An arginine projected from a helix of the target, bringing a positive charge to a site rich in leucine, isoleucine and valine. The target was a UDP-glucose/GDP-mannose dehydrogenase C-terminal domain-containing protein from Acidobacteriota, and the binder was a 125-residue nanobody.

Target sequence: MLLLGVAYKKDINDVRESPALSIIDRLRAKGADVRYHDPFVEEVRFDDSHTEGGGEALRSVELTDAELKAADCVVIVTDHSGIDYHHVTALAPLIVDTRNALNGDLRRASRARIIRL

Starting nanobody: QVQLVESGGGSVQAGGSLRLSCAASGTKLDRYLVGWFRQAPGKEREGVAALLTFIDEPYYADSVKGRFTVSLDNAKNTVYLQMNSLKPEDTALYYCAAVKVLPGPSEPSGVEEYWGQGTQVTVSA

Here is the predicted structure of the unmutated complex.
């Protein structure tokens, strides 16, 4: 599973109060293979033990052809203007759009299965 | 064989409530995105609510936030849509769909998607 956007709001690098971090943490705790891409957030930390120097870290992956094709599901959590959604819709097998980030032209041209809210 | 069966539709006055059910057989819904969709006559099908069942994470369309609630009963293998404060604009044929989002490590590639037949909701002024 690949999450697009982990920032709290569009086009910022603040992850405080972000639901995406809770989603990633809960998915990983249940053994899911979870990655994220966010052009504004290079690294996030998950620290159930709250040790000094931080806990486990996850780094933003690049949106390569290989990453998109290998993802079982792409979930859009934060709509960032820097994300190439045409590239995503051309290569991902399944997209869950929770932010209405994909416009009608993208959805109609998409090779992916799109679940839009 | 996976099947989804919707129920709980009907007619109600504006301001009323209904609870839709999506009962699954042939699979457990705990590794799916389960979505509720609706289509009114002359309109495109639109997403209403969805639940990432694995972690019990809900998503809602802006038009229904605060009025609709999606939930899973694991014991009954059923996803519910509780619809409160219903409006005439909510009149539509409501469908559930389940899309497998967390396949096992050795499961086949490809999109695994199931749809119910739909249940009618009619809200009169």
């Amino acid at each position: 599973m690949l999450l697009l956007g982990v920032a709290y709001k569009k086009d910022i690098n603040d992850v405080r109060e972000s639901p995406a971090l809770s989603i990633i943490d809960r998915l990983r705790a249940k053994g899911a293979d979870v990655r994220y891409h966010d052009p504004f957030v290079e690294e996030v930390r998950f620290d159930d033990s709250h040790t000094e120097g931080g806990g486990e870290a996850l780094r933003s992956v690049e949106l390569t052809d290989a990453e998109l094709k290998a993802a079982d599901c792409v979930v859009i959590v934060t709509d960032h203007s820097g994300i190439d959604y045409h590239h995503v819709t051309a290569l991902a097998p399944l997209i869950v759009d929770t932010r209405n980030a994909l416009n009608g032209d993208l959805r109609r041209a998409s090779r992916a299965r799109i679940i839009r809210l | 064989q996976v099947q989804l069966v919707e129920s709980g539709g009907g007619s109600v006055q504006a301001g009323g409530s209904l609870r839709l059910s999506c009962a699954a057989s042939g699979t457990k819904l705990d590794r799916y995105l389960v979505g509720w969709f609706r289509q009114a006559p002359g309109k495109e099908r639109e997403g209403v609510a969805a639940l990432l069942t694995f972690i019990d994470e809900p998503y809602y369309a802006d038009s229904v936030k605060g009025r609709f609630t999606v939930s899973l009963d694991n014991a009954k293998n059923t996803v519910y849509l509780q619809m409160n404060s219903l409006k005439p604009e909510d009149t539509a044929l409501y469908y559930c769909a389940a899309v497998k989002v967390l396949p096992g490590p050795s499961e086949p590639s490809g999109v695994e998607e199931y749809w119910g037949q739909g249940t009618q909701v009619t809200v009169s002024a």

Residues were numbered sequentially along each chain, without an antibody scheme. All structures and outcomes came from calculation, and none was measured experimentally.

In the starting model, the nanobody's CDR2 loop met that arginine, Arg26, and its helical neighbors Ile23, Leu27 and Lys30. CDR3 lay across target strand residues Met1, Cys73, Leu94, Arg113 and Ile115. Each mutant was made from the current lead, initially this starting design, and compared with it.

The first mutant combined p.Ala50Ser in CDR2 with p.Glu113Gly in CDR3 and was predicted to be strongly deleterious. Ala50 had rested against target Leu117, while binder Glu113 had formed a salt bridge with target Arg113. The mutant could not be placed reliably. A hydroxyl beside a leucine and the removal of a charge partner were both plausible costs.

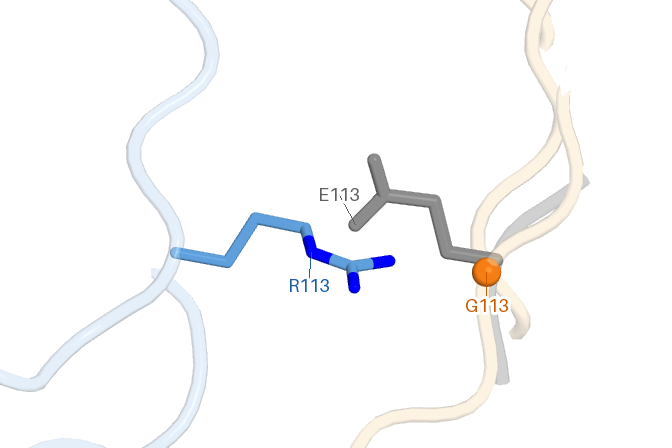
Replacement p.Glu113Gly, with the old side chain in gray, the new residue in orange and target Arg113 in blue. Here and below, any dashes link polar atoms that lie close in one sampled model; the description keeps to bonds found in a majority of the models.

The pair p.Tyr59Trp in CDR2 and p.Leu102Val in CDR3 was predicted to be neutral. Tryptophan kept the tyrosine's contacts with target Thr98 and Leu117 and also reached Val75. The shorter valine left target Met1 and only grazed Ala32. A gain and a loss of nonpolar contact may have canceled, and neither replacement was kept.

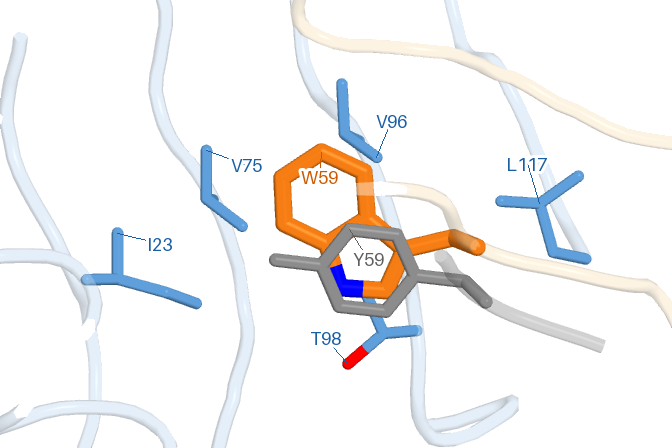
Replacement p.Tyr59Trp among target Ile23, Val75, Val96, Thr98 and Leu117.

A mutant carrying p.Leu52Lys and p.Ile55Leu in CDR2, plus p.Glu113Gln, was heavily disfavored by the calculation. Leu52 had brushed target Met1 and Leu27, and Ile55 had nestled among Ile23, Arg26 and Leu27. No trustworthy complex emerged. Lysine may have put a charge in greasy surroundings, leucine changed the branching against the helix, and glutamine lacked the charge to pair with target Arg113.

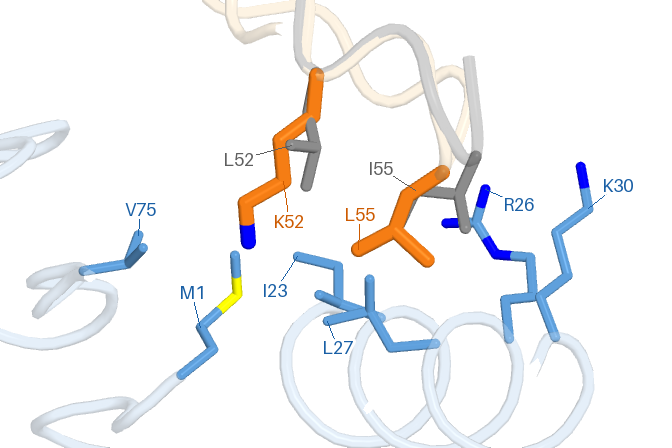
Replacements p.Ile55Leu and p.Leu52Lys, overlaid on the lead's pose near target Met1, Ile23, Arg26 and Leu27.

In CDR3, p.Lys100Arg with p.Pro103Arg left predicted binding essentially unchanged. Position 100 only skimmed target Leu94 with either side chain. Arg103 retained the proline's contact with target Asp72 and added a salt bridge to it. The pair was not adopted; perhaps the new attraction only repaid the cost of stripping water from two charges.

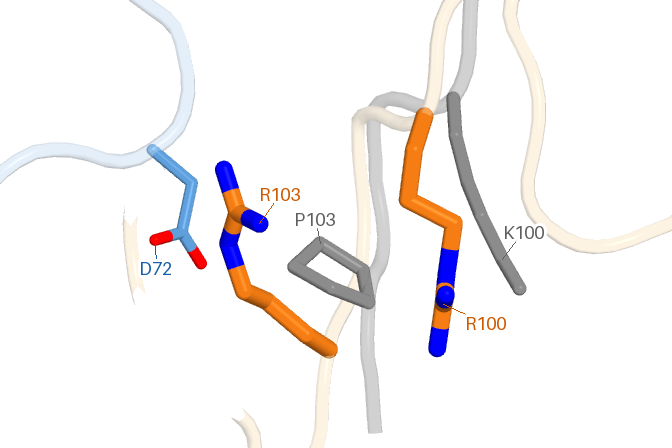
Replacements p.Pro103Arg and p.Lys100Arg with target Asp72.

Together, p.Glu57Asp in CDR2 and p.Leu102Ile in CDR3 were predicted to diminish binding sharply. Glu57 had touched target Ile23 and formed a salt bridge with Arg26, while Leu102 had leaned on Met1. The new contacts were uncertain. Aspartate offered the same charge on a side chain one carbon shorter, so it may have fallen short of the arginine.

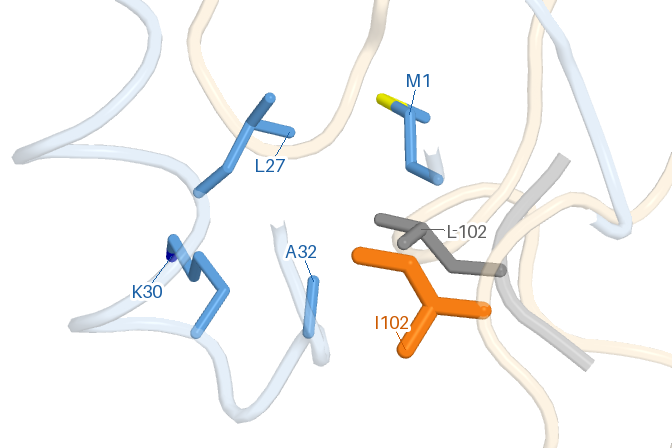
Replacement p.Leu102Ile near target Met1, Leu27, Lys30 and Ala32.

The CDR2 replacements p.Ile55Trp and p.Glu57Tyr were computed to be highly deleterious. Both original residues had fitted against the target helix, where Ile55 also made a backbone hydrogen bond to Arg26. Although no dependable arrangement was found, two large rings could have crowded this surface, and tyrosine could not supply the glutamate's salt bridge.

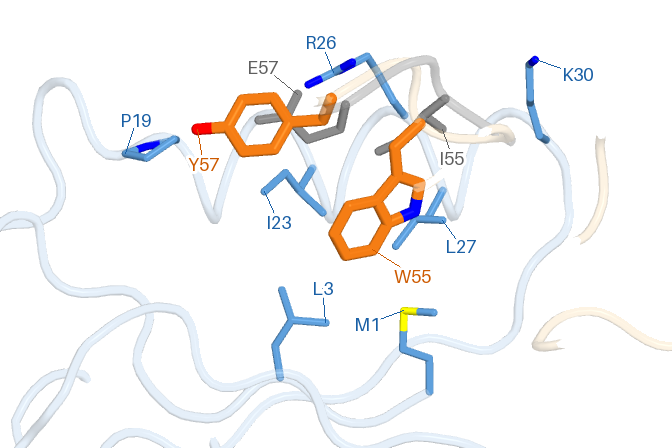
Replacements p.Ile55Trp and p.Glu57Tyr, superposed on the lead's pose by target Pro19, Ile23, Arg26 and Leu27.

With p.Val101Met and p.Val111Glu in CDR3, binding was predicted to diminish. Val101 had contacted target Met1 and Cys73, and binder Val111 had sat against target Pro93 and Arg113. The mutant's placement was unresolved. Compact valines may have suited these spots better than longer side chains, even with an arginine near the new glutamate.

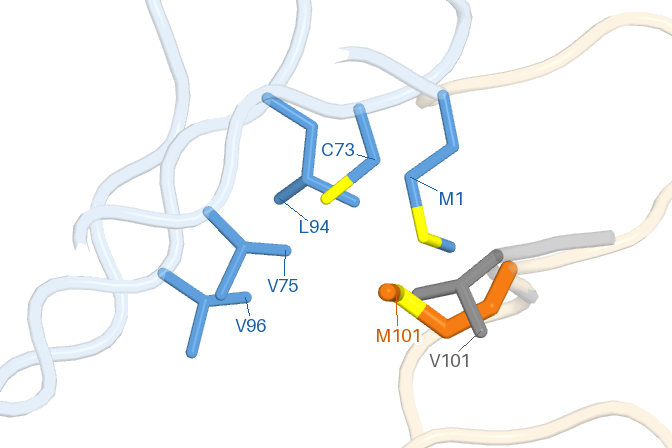
Replacement p.Val101Met beside target Met1, Cys73, Val75, Leu94 and Val96.

When p.Glu57Asp was paired with p.Pro103Ser, the calculation strongly disfavored the result. The links from Glu57 to target Arg26 and from Pro103 to target Asp72 could no longer be assessed, for want of a reliable model. Two large setbacks sharing Asp57 suggested that the acid's reach mattered, although serine might also have loosened CDR3.

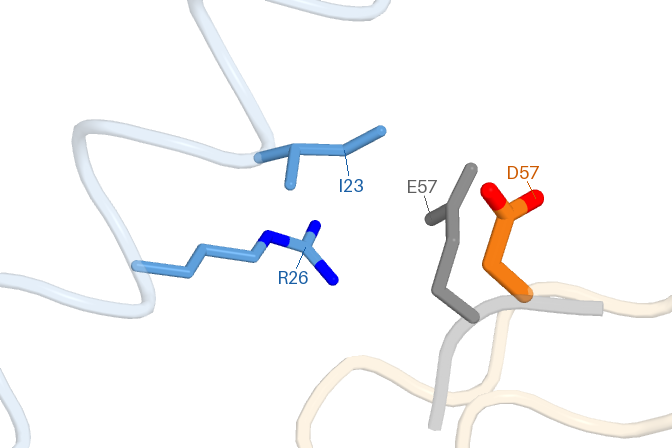
Replacement p.Glu57Asp with target Ile23 and Arg26.

The CDR3 combination of p.Val99Ile and p.Val101Thr was predicted to be beneficial. Ile99 kept target Leu94 and Ile115 and extended to Arg113. Position 101 moved from target Met1 and Cys73 to Asp72, Pro93 and Leu94, and binder Glu107 met target Lys69. A fuller fit of CDR3 apparently outweighed contacts that binder Phe54 and Ile55 lost on the helix. Both replacements entered the current lead.

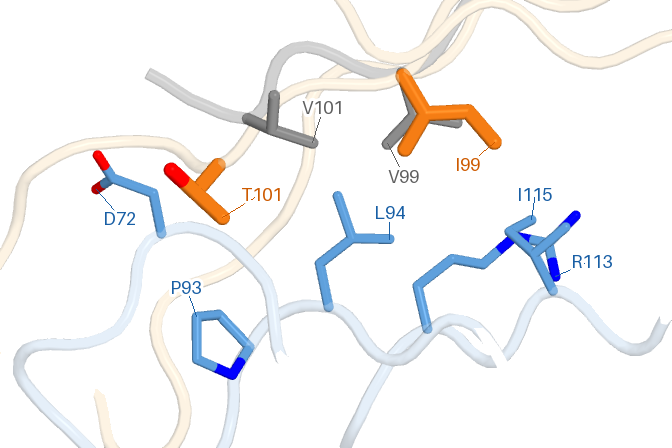
Replacements p.Val101Thr and p.Val99Ile, with the old binder overlaid on the new pose, by target Asp72, Pro93, Leu94, Arg113 and Ile115.

Further along CDR3, p.Ser106Gly with p.Ser109Pro was disfavored by the calculation. Ser106 had no lasting partner, Ser109 had only grazed target Pro93, and neither new residue held a contact. The nanobody shifted, recovering its helix contacts while Thr101 left target Pro93 and Leu94 and Glu107 left Lys69. Altered backbone flexibility may have repositioned the loop.

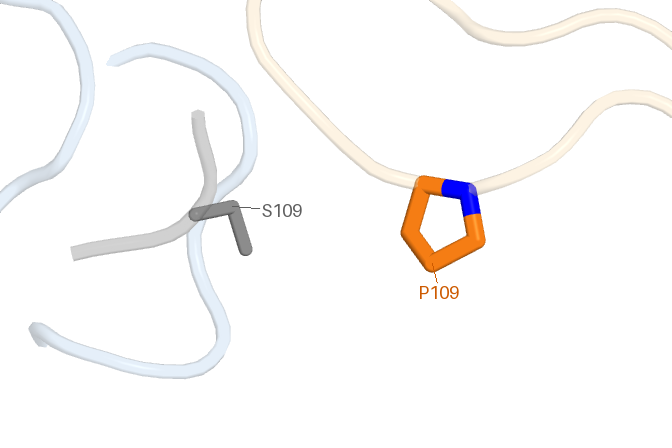
Replacement p.Ser109Pro, with the old binder overlaid on the new pose and no target residue close enough to draw.

The CDR2 replacements p.Ile55Phe, p.Asp56Glu and p.Tyr59Ser were predicted to diminish binding greatly. In the current lead, Ile55 touched target Leu27, Asp56 brushed Lys30, and Tyr59 covered Ile23, Val75, Thr98 and Leu117. The mutant gave no convincing complex. Serine was probably too small to cover that patch, though the other replacements could have contributed.

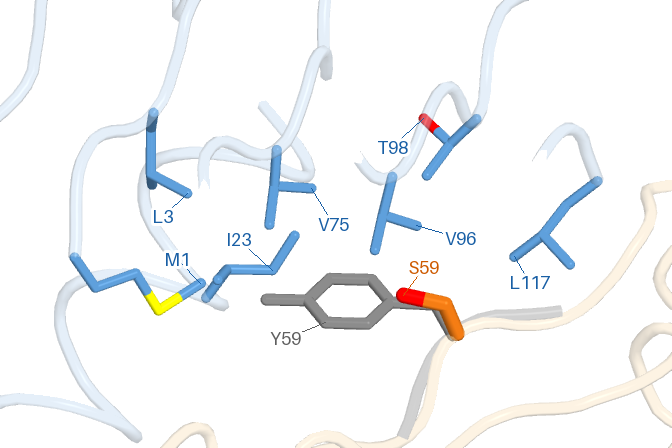
Replacement p.Tyr59Ser, overlaid on the lead's pose among target Ile23, Val75, Thr98 and Leu117.

The reversion p.Ile99Val, accompanied by p.Pro108Ser in CDR3, was predicted to be deleterious. Val99 kept target Leu94 and Ile115 but lost Arg113, and Ser108 gave up the proline's contact with target Arg111. Again helix contacts returned as binder Thr101 and Glu107 lost partners, suggesting that the helix could not compensate for a looser CDR3.

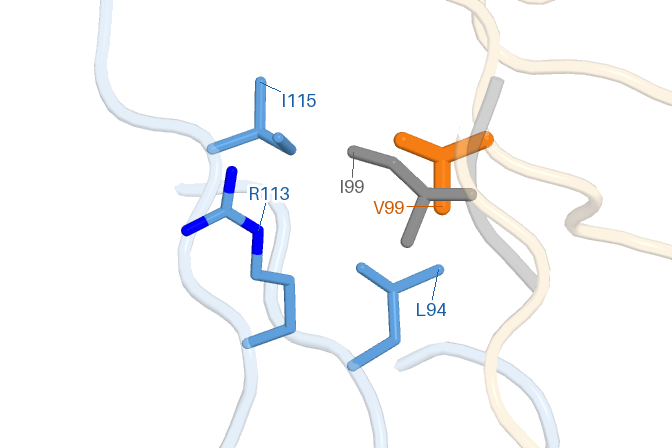
Replacement p.Ile99Val against target Leu94, Arg113 and Ile115.

For p.Glu57Leu with p.Thr101Asn, the predicted effect was severely deleterious. Glu57 had paired with target Arg26, and Thr101 had fitted against Asp72, Pro93 and Leu94. The new interface could not be defined, but leucine removed the negative charge, and asparagine may have fitted less well than the compact, branched threonine.

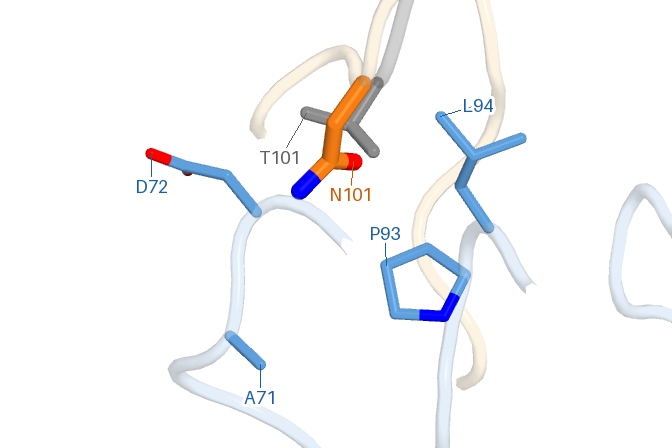
Replacement p.Thr101Asn near target Ala71, Asp72, Pro93 and Leu94.

A mutant bearing p.Lys100Arg and p.Glu112Ile in CDR3 was predicted to boost binding. Neither old residue had a steady target contact; Arg100 merely skimmed target Leu94, and Ile112 still had no partner. Local contacts therefore did not explain the gain. Elsewhere, binder Phe54 regained target Lys30, Ile55 restored its backbone hydrogen bond to Arg26, and Pro108 reached Ala70, hinting at an indirect effect. This mutant became the current lead.

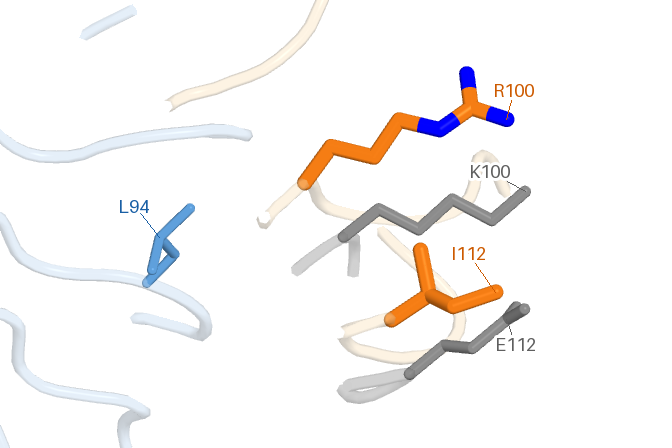
Replacements p.Lys100Arg and p.Glu112Ile with target Leu94.

The set p.Glu57Ile, p.Ile99Gln and p.Thr101Tyr was strongly disfavored by the calculation. Glu57 had bridged to target Arg26, Ile99 had lain against Leu94 and Ile115, and Thr101 had hydrogen-bonded to the backbone of Asp72. Without a credible model, the lost charge, a polar amide on a nonpolar patch and a bulky ring all remained possible causes.

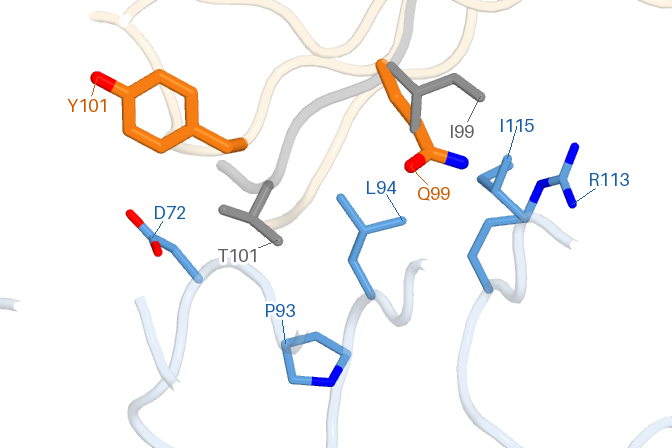
Replacements p.Thr101Tyr and p.Ile99Gln, superposed on the lead's pose by target Asp72, Pro93, Leu94, Arg113 and Ile115.

Combining p.Phe54Leu in CDR2 with p.Pro103Arg was computed to be neutral. Leu54 kept target Lys30 but lost Leu27, which binder Leu52 now contacted. Arg103 formed a salt bridge with target Asp72 where proline had held no steady contact, while Thr101 traded Asp72 for Cys73. These exchanges seemed to balance, and the current lead stood.

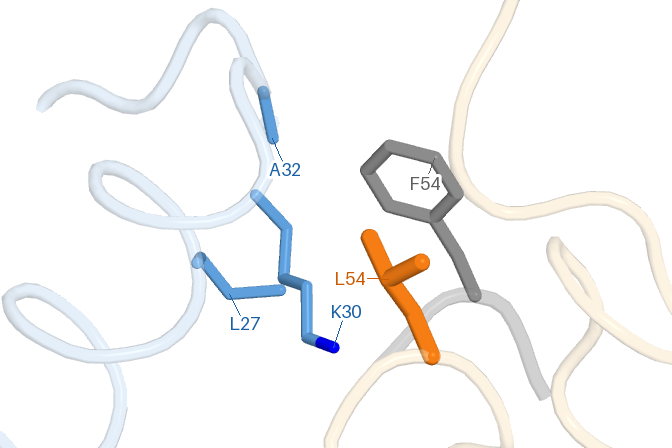
Replacement p.Phe54Leu beside target Leu27, Lys30 and Ala32.

Spanning the three CDRs, p.Leu33Ile, p.Ile55Pro and p.Arg100Asp were predicted to be highly deleterious. Leu33 had contacted target Val96 and Ile115, Ile55 had lain along the helix, and Arg100 had grazed Leu94. The mutant's position was uncertain. Proline may have distorted the backbone that bonded to target Arg26, but its effect could not be separated from the altered branching and reversed charge.

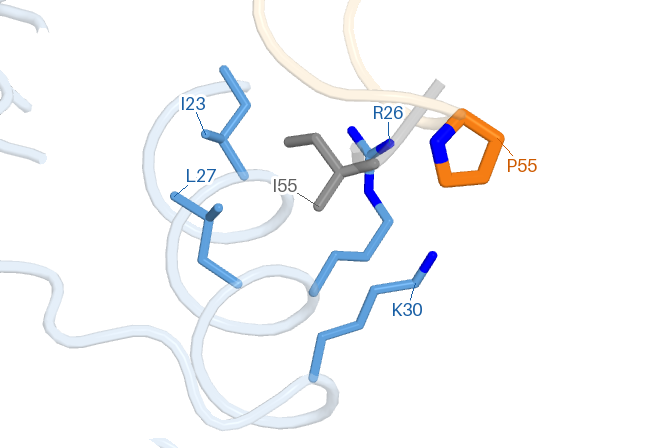
Replacement p.Ile55Pro, overlaid on the lead's pose by target Ile23, Arg26, Leu27 and Lys30.

The mutant joining p.Thr53Val in CDR2 to p.Phe54Leu and p.Pro103Arg was favored by the calculation and became the current lead. Leu54 again kept only target Lys30, and Arg103 again gained the bridge to Asp72. Since those two replacements had been neutral in the same background, the difference pointed to p.Thr53Val, at least in their company. Neither threonine nor valine there held a target contact, so valine may have acted by settling the loops; binder Leu102 also gained contact with target Met1.

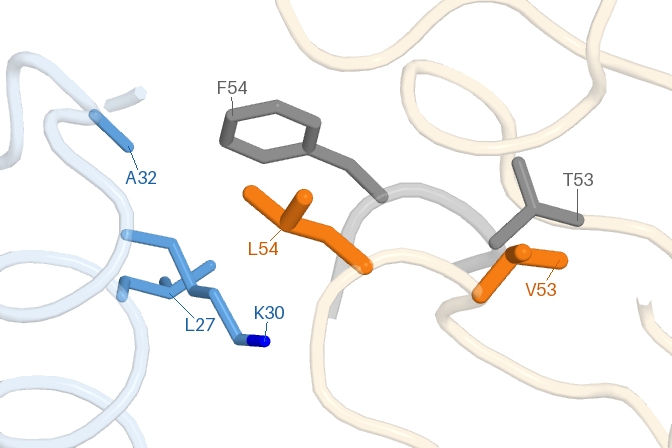
Replacements p.Phe54Leu and p.Thr53Val near target Leu27, Lys30 and Ala32.

This was the best design overall, with a confidently modelled interface, and the calculation favored it greatly over the start. It carried p.Thr53Val, p.Phe54Leu, p.Val99Ile, p.Lys100Arg, p.Val101Thr, p.Pro103Arg and p.Glu112Ile.

Final nanobody: QVQLVESGGGSVQAGGSLRLSCAASGTKLDRYLVGWFRQAPGKEREGVAALLVLIDEPYYADSVKGRFTVSLDNAKNTVYLQMNSLKPEDTALYYCAAIRTLRGPSEPSGVIEYWGQGTQVTVSA

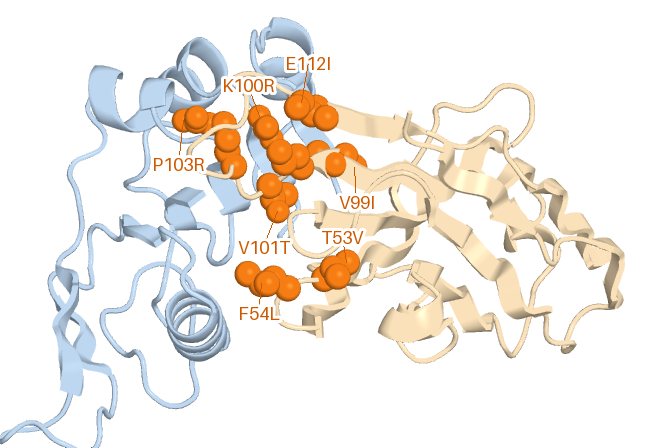
The whole final complex, with the target in pale blue, the binder in pale orange and side chains differing from the start as orange spheres.

Overall, the predictions favored nonpolar cover for the target's strands and nearby loops. Binder Leu33, Phe37, Ala50 and Ile99 supplied it over target Leu94, Val96, Ile115 and Leu117, with an aromatic residue at 59 and compact ones at 101 and 111. The target helix was met by binder Leu52, Ile55 and a hydrophobic residue at 54. Charge pairs completed the interface: binder Glu57 with target Arg26, Glu113 with Arg113, and Arg103 with Asp72, although that last bridge gave no clear gain of its own. Binder Val53 appeared to help indirectly.

The calculation disfavored every mutant that replaced binder Ile55, Glu57 or Glu113, though each carried other replacements too. With that caution, the predictions favored keeping the isoleucine and both glutamates, and avoiding larger side chains at 101, polar ones on the nonpolar patches, and changes to or from glycine or proline at CDR3 positions 106, 108 and 109.